The starting design was an antibody Fv that had no confidently predicted position on its target, an exonuclease domain-containing protein from Agaricomycetes. All structures and binding changes described here were computed, not measured in the lab.

Target: MEPRPLDWAAGPLVWVDCEMTGLDPRTDKILEIAVLITNGDLELVDGGISYIIRTDKEVLDKMGDWCQTTHGASGLTEACIESPYTKDFVQQQVLSYIKKWIPKERLGVLAGNSVHMDRMFLAQEMPDILEHLHYR

Starting design: VH: QVQLVQSGAEVKKPGASVKVSCKGSGYTFTIFYIHWVRQAPGQRLEWIGEIFPGDGDTKYNQKFKGRVTLTVDISASTAYMELSSLRSEDTAVYYCARDIGSSPFDIWGQGTLVTVSS VL: DVVMTQSPLSLPVTPGEPASISCRSSQSYLERFSNRHFNWYLQKPGQSPQLLIYGASIRFSGVPDRFSGSGSGTDFTLKISRVEAEDVGVYYCMQAGLLTYTFGQGTKVEIK

A model of the two together, with the target as the first chain:
């Protein structure tokens, strides 16, 4: 059975969590993006999606100490080297997933634990996702 | 050296307000969240809210919404928590903490004891 | 609304012996999301909390390797392979949920 899209009365929220090479959205890159969708009562529509983005070893080797330690320990660094998914492919897949549940432009509201940092990285690297979402 | 230094202990009467400061040093203040957490005597840690100093945007635990206001002074690298309409139940140590990445609080202030007594 | 439940709440230990603390989250998200936002803190007597483990299993800088974190989804464990006198204090798990940050009740570890 096809999933039923959320309307404004449902209060759709798009939960984003990104991992990055560092803290500067102008020079650092998104390495992984996870997306969950809920209504306003925080009820999940499904299990969400996530992608690890192909990233050259040269870029990963230039990360600061915290990122190298954290992403090395979690296995993300090696997964980025091996990933088949480009940034543009991931943006397209994430946008398609969001549109599946929230087809109306400017309806879904971006949410997350550290959402301001994630928003800044999305604006730089995956602007089509933000263009579909509510400005707040 | 990265650190958060808080203002000193306060004694207040019920119905008053308190404003606790938290000065960050040794890092770029504007790009990390500052969280506020309290601990009443013998109780667990309780999250109050967060502020992003870069734009002043806030998020509050709904338990405190309406009584708490979080602000920053970027030029002083200082965050503030103001809690109004104090009650004896607000007696606690109040901490500020820095958010490194997606949720770990890696640096904590030393804590500020707020005592509310009649 | 995430509830974090720790057990035990009190843990008297003999120095040199192992210790184990469990934490259960009431909410299940995507496993990688849950694990990324799960942390352990230690509050030593009279001190502020200090970060021990983040991302469920990654030791914070300067934390001795006798501390290890494990688990995923809703069930997480902190282990101390050989408890030392300096390890006394209250251990808290914490998970960032969708809207809030929730701490467990704390586990008081003390030398018996």
């Amino acid at each position: 059975m096809e999933p039923r899209p959320l309307d404004w009365a449902a209060g759709p929220l798009v939960w984003v969590d990104c991992e990055m090479t560092g803290l500067d959205p102008r020079t650092d890159k998104i390495l992984e993006i996870a997306v969950l969708i809920t209504n306003g009562d925080l009820e999940l529509v499904d299990g969400g999606i996530s992608y690890i983005i192909r990233t050259d070893k040269e870029v990963l080797d230039k990360m600061g100490d915290w990122c190298q330690t954290t992403h090395g320990a979690s296995g993300l660094t090696e997964a980025c080297i091996e990933s088949p998914y480009t940034k543009d492919f991931v943006q397209q897949q994430v946008l398609s997933y969001i549109k599946k549940w929230i087809p109306k432009e400017r309806l879904g509201v971006l949410a997350g634990n550290s959402v301001h940092m994630d928003r800044m990285f999305l604006a730089q690297e995956m602007p089509d996702i933000l263009e579909h979402l509510h400005y707040r | 050296q990265v650190q958060l230094v808080q203002s000193g202990a306060e004694v207040k009467k019920p119905g008053a307000s308190v404003k606790v400061s938290c000065k960050g040093s040794g890092y770029t203040f504007t790009i990390f969240y500052i969280h506020w957490v309290r601990q009443a005597p013998g109780q667990r840690l309780e999250w109050i809210g967060e502020i992003f100093p870069g734009d002043g945007d806030t998020k509050y635990n709904q338990k405190f919404k309406g009584r708490v206001t979080l602000t920053v002074d970027i030029s002083a690298s200082t965050a503030y928590m103001e809690l109004s309409s104090l009650r004896s139940e607000d007696t606690a140590v109040y901490y500020c903490a820095r958010d490194i990445g997606s949720s770990p609080f890696d640096i904590w202030g030393q804590g500020t004891l707020v005592t509310v007594s009649s | 609304d995430v509830v974090m439940t720790q057990s035990p709440l009190s843990l008297p230990v003999t120095p040199g012996e192992p210790a184990s603390i469990s934490c259960r989250s009431s909410q299940s998200y995507l496993e990688r999301f849950s694990n990324r936002h799960f942390n352990w803190y230690l509050q030593k007597p009279g001190q502020s909390p200090q970060l021990l483990i983040y991302g469920a299993s990654i030791r914070f800088s300067g934390v001795p390797d006798r501390f290890s974190g494990s688990g995923s989804g809703t069930d997480f464990t902190l282990k101390i392979s050989r408890v030392e006198a300096e390890d006394v204090g209250v251990y808290y798990c914490m998970q960032a949920g969708l809207l809030t940050y929730t701490f467990g009740q704390g586990t008081k570890v003390e030398i018996k």

Binder residues carry the prefix H: (heavy chain) or L: (light chain), and target residues carry none. Numbering runs sequentially along each chain. Each mutant was made from, and compared with, the best design so far, called the parent.

The first mutant carried L:L98→W in CDR-L3, where the leucine had no assignable contacts. Relative to the parent, the substitution probably made the Fv a poorer binder in the prediction. Its placement remained uncertain, so no structural reason could be given, and leucine stayed.

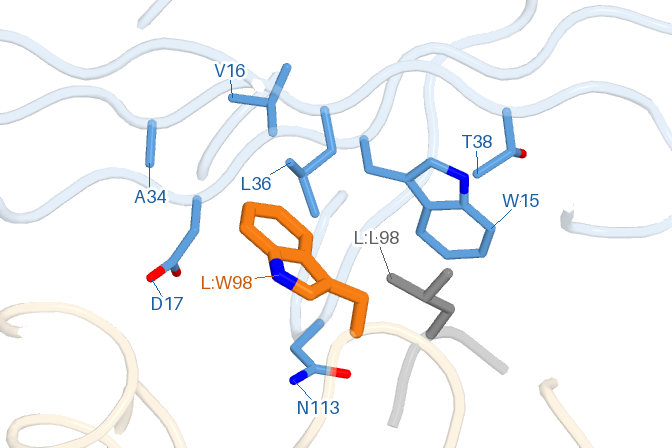
L:L98→W near W15, L36 and N113, with the old side chain gray, the new one orange and target residues blue. Only one of the repeated predictions is pictured each time, with dashes for its possible hydrogen bonds; the description keeps to bonds found in a majority of the models.

L:F33→W enlarged an aromatic residue in CDR-L1 that likewise had no defined partners. The computed verdict was a large gain. The Fv now took a definite position, with the tryptophan lying against the strand residues W15, V16, D17, A34 and L36. The broad indole presumably covered this largely nonpolar patch well enough to anchor the complex. This mutant became the parent.

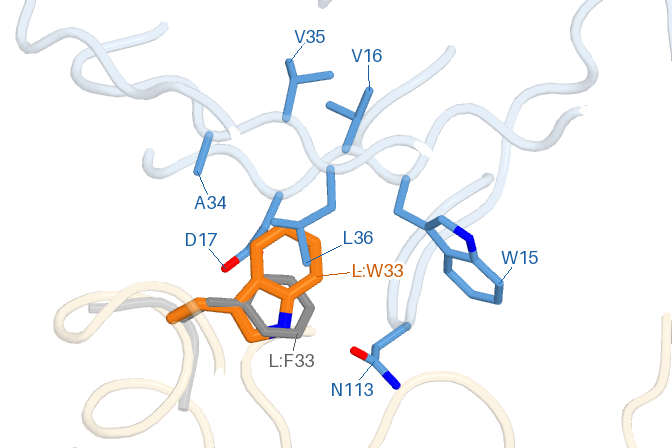
L:F33→W with target residues W15, V16, D17, A34 and L36.

L:L98→S replaced a leucine that now rested against W15. With this substitution, the target was expected to be held far more weakly. The Fv could no longer be placed reliably, suggesting that a small polar side chain could not replace leucine's hydrophobic contact with the ring. Leucine was retained.

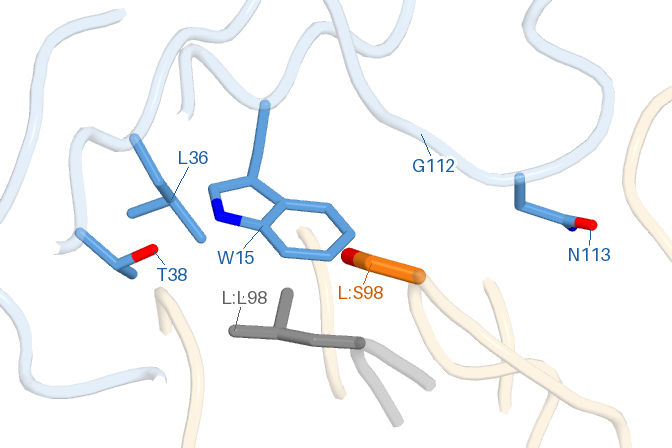
L:L98→S with target residues W15, L36 and T38.

L:Y101→F removed the hydroxyl from a CDR-L3 tyrosine that only grazed N113, in a target loop. According to the prediction, the mutant bound about as well as the parent. Phenylalanine packed against N113, but neither this contact nor the hydroxyl appeared to count for much on balance. The substitution was not carried forward.

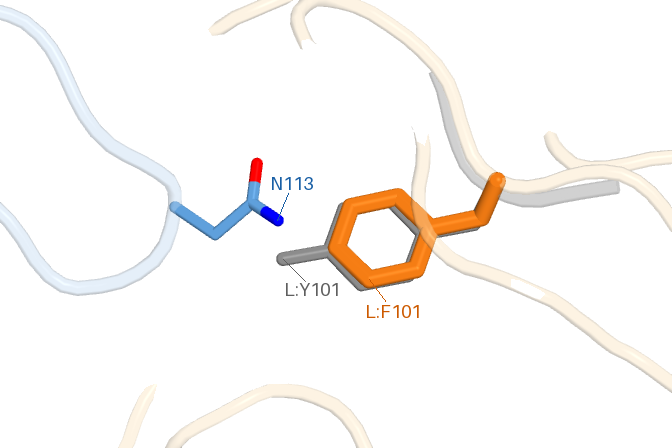
L:Y101→F with target residue N113.

In CDR-H3, H:I100→G removed a side chain that lay against W66 on a target helix. In terms of predicted binding, the mutant was inferior to the parent. Glycine made no consistent contact, although H:S102 now met W66. Serine was probably a poor substitute for isoleucine against an aromatic surface, and glycine may also have loosened the loop. Isoleucine stayed.

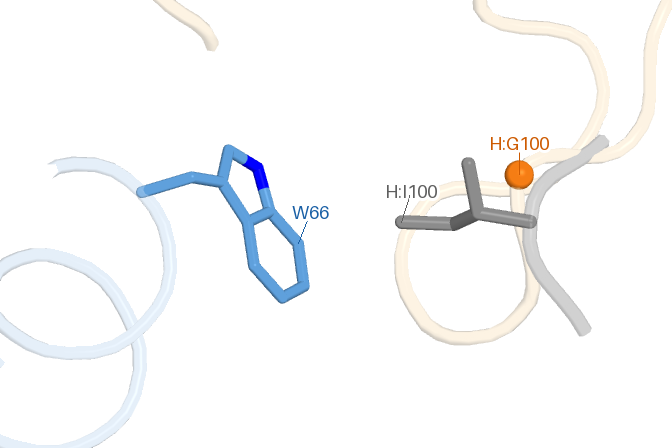
H:I100→G with target residue W66.

H:F52→Y added a hydroxyl to a CDR-H2 ring that touched the target's helix residue H116. The calculation placed this mutant above the parent. Tyrosine preserved the packing, and H:Y33 gained a hydrogen bond to H116. The benefit may therefore have been partly indirect, through a better arrangement of polar groups around the histidine. The substitution was adopted.

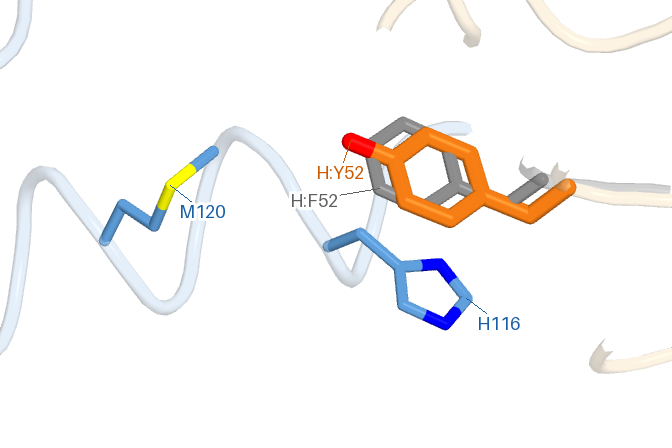
H:F52→Y with target residues H116 and M120.

L:L30→H altered a CDR-L1 leucine that sat against L36, G47 and G48. Relative to the parent, it made the Fv a far poorer predicted binder. Histidine merely brushed those residues, along with I49 and S50, and the contacts of L:I58 with T70 and L:L99 with W15 disappeared. A flat, polar ring apparently fitted this surface less well than leucine, which was kept.

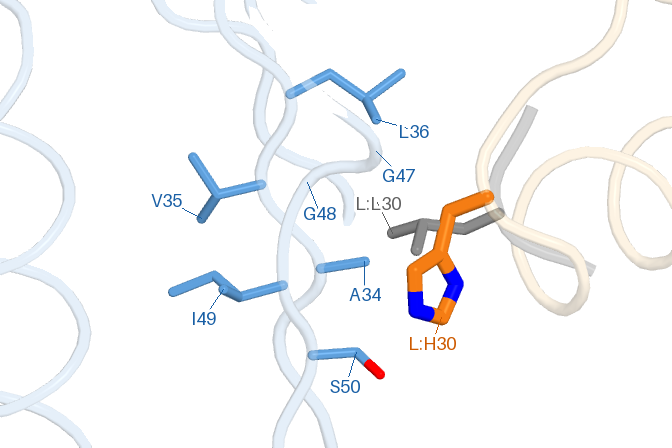
L:L30→H with target residues L36, G47, G48, I49 and S50.

L:L30→V put a different aliphatic residue in place of the same leucine over L36, G47 and G48. The modelled verdict was a large loss. Valine scarcely reached L36 and G47, while L:I58 shifted from T70 to S74. Together with the histidine result, this suggested that the site needed leucine's reach and shape, and that hydrophobicity alone was insufficient. The parent was unchanged.

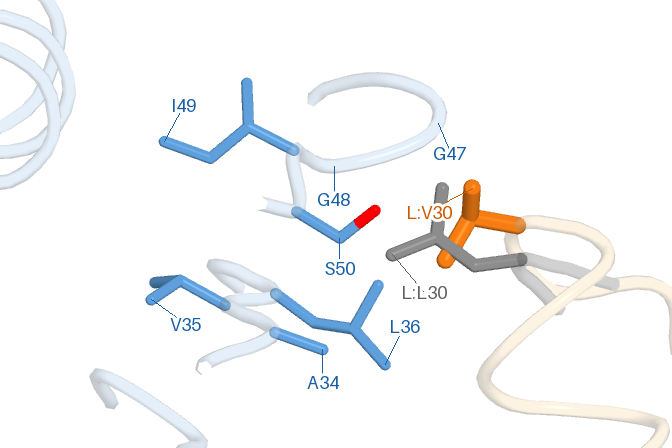
L:L30→V with target residues L36, G47 and G48.

L:W33→Y exchanged the aromatic residue covering W15, V16, D17, A34 and L36. Were it adopted, the target was predicted to be held much more weakly. As with phenylalanine at this position, no dependable binding orientation emerged. A single ring, with or without a hydroxyl, seemed too small for the patch, and tryptophan stayed.

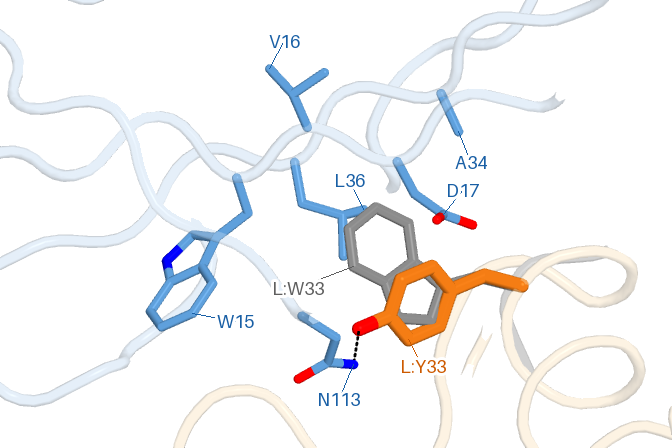
L:W33→Y with target residues W15, V16, D17, A34 and L36.

L:R32→Y replaced a CDR-L1 arginine that packed against the strand residue E32 and formed a salt bridge with it. According to the prediction, this mutant bound far worse than the parent. Tyrosine still touched E32 and also reached A34, but it could not pair with the negative charge. The added packing apparently did not repay the lost salt bridge, and arginine was retained.

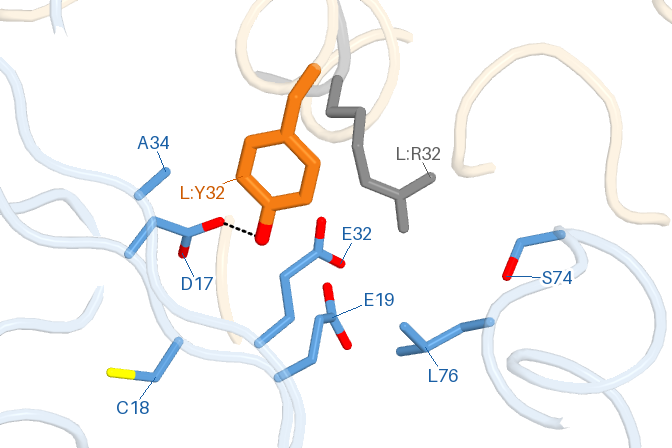
L:R32→Y with target residues E19, E32 and A34.

L:L99→G removed a CDR-L3 side chain that contacted W15 and L42. In terms of expected binding, the mutant was superior to the parent. The glycine backbone formed a hydrogen bond to N113, and L:Y101 now packed against that residue too. Glycine's small size and conformational freedom probably let the loop settle around the asparagine, outweighing the lost hydrophobic contacts. This mutant became the parent.

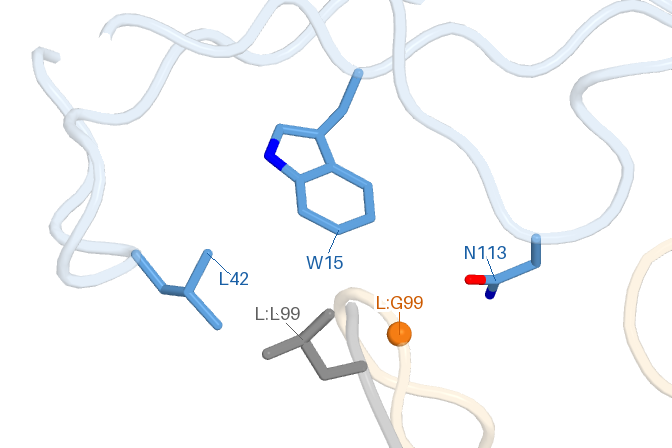
L:L99→G with target residues W15, L42 and N113.

L:G99→Q placed a long polar side chain at the position whose backbone now bonded to N113. The calculation put it below the parent. Glutamine lay against W15 and L42, as leucine had, and L:Y29 reached L36, but the backbone bond and the packing of L:Y101 on N113 were lost. Both larger residues thus seemed to hold the loop away from N113. Glycine stayed.

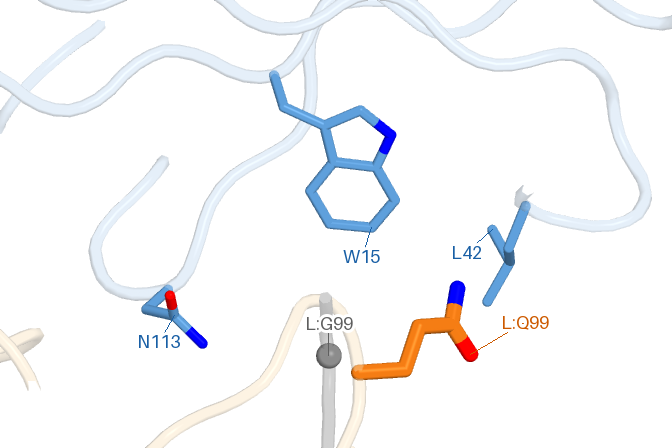
L:G99→Q with target residues W15, L42 and N113.

L:G97→R changed another CDR-L3 glycine with a backbone hydrogen bond to N113. Relative to the parent, the Fv was modelled as a poorer binder. Arginine made only marginal contact with N113, although H:S102 gained a bond to that residue's backbone. At H116, H:Y33 traded its side-chain bond for a backbone bond and packing, and H:D57 lost contact. The bulky side chain probably disturbed the loop's close approach to N113, and it was not kept.

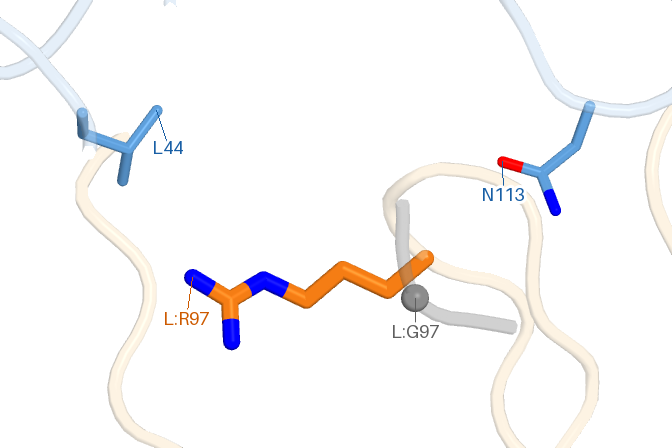
L:G97→R with target residues L44 and N113.

L:R36→N replaced a CDR-L1 arginine that lay against E19 and formed salt bridges with both E19 and E32. The predicted verdict was a large loss. Asparagine only skimmed D17 and E19, and L:Y101 ceased to pack against N113. A short, neutral side chain presumably could neither span the glutamates nor offset their charge. Arginine stayed.

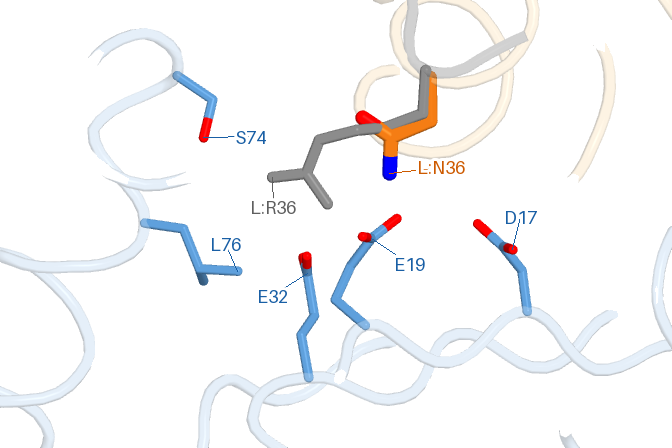
L:R36→N with target residues D17, E19 and E32.

L:Y101→K put a flexible, charged side chain in place of the tyrosine resting on N113. With this substitution, the target was expected to be held more tightly. Lysine itself hardly touched N113, but L:H37 now packed against it and formed a hydrogen bond. At H116, H:Y33 exchanged its side-chain hydrogen bond for packing, and H:D57 lost contact. Since phenylalanine had been neutral in an earlier parent, removing the ring may have made room for L:H37, though the contacts did not establish this. The substitution was adopted.

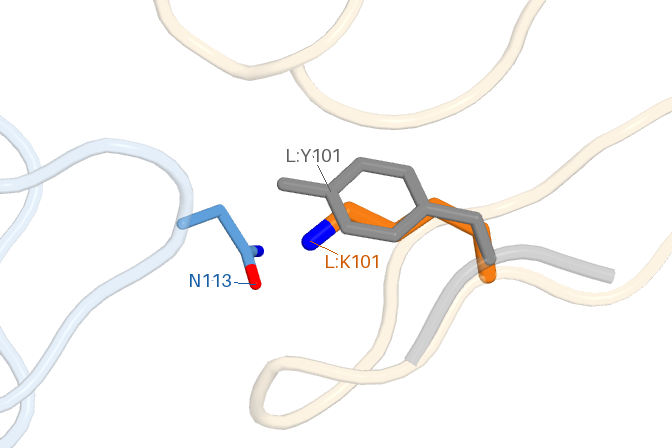
L:Y101→K with target residue N113.

The best design of the series combined H:F52→Y, L:F33→W, L:L99→G and L:Y101→K. It had a confidently modelled interface and was predicted to bind far better than the starting design.

Final design: VH: QVQLVQSGAEVKKPGASVKVSCKGSGYTFTIFYIHWVRQAPGQRLEWIGEIYPGDGDTKYNQKFKGRVTLTVDISASTAYMELSSLRSEDTAVYYCARDIGSSPFDIWGQGTLVTVSS VL: DVVMTQSPLSLPVTPGEPASISCRSSQSYLERWSNRHFNWYLQKPGQSPQLLIYGASIRFSGVPDRFSGSGSGTDFTLKISRVEAEDVGVYYCMQAGLGTKTFGQGTKVEIK

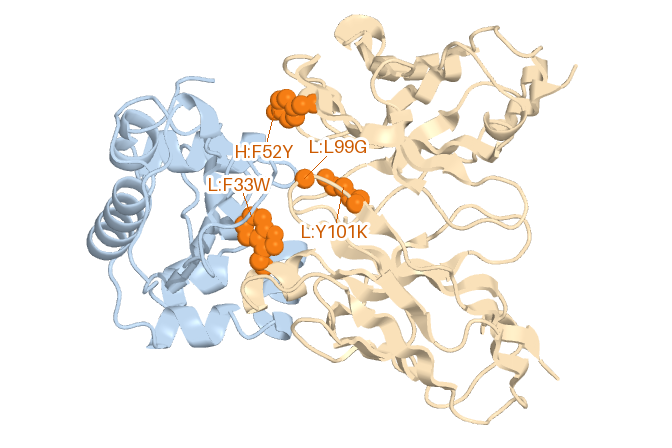
The final complex, with the target pale blue, the binder pale orange and the side chains that differ from the start as orange spheres.

Against this target, the predictions favored an interface built on CDR-L1. They called for tryptophan at L:33 on the strand patch around W15 and L36, leucine at L:30 nearby (against I49 and S50 in the final complex), and arginines at L:32 and L:36 to pair with the acidic site formed by E19 and E32. In CDR-L3, they favored leucine at L:98 against W15, flanked by glycines at L:97 and L:99 whose backbones bonded to N113, and lysine over tyrosine at L:101. On the heavy chain, they preferred isoleucine at H:100 against W66 and tyrosine at H:52, which in the final complex both packed against H116 and hydrogen-bonded to it.

By the same predictions, the changes to avoid were a smaller ring at L:33, neutral replacements for the arginines, shorter or more polar residues at L:30, L:98 and H:100, and bulky side chains at L:97 and L:99, where the backbone itself met the target.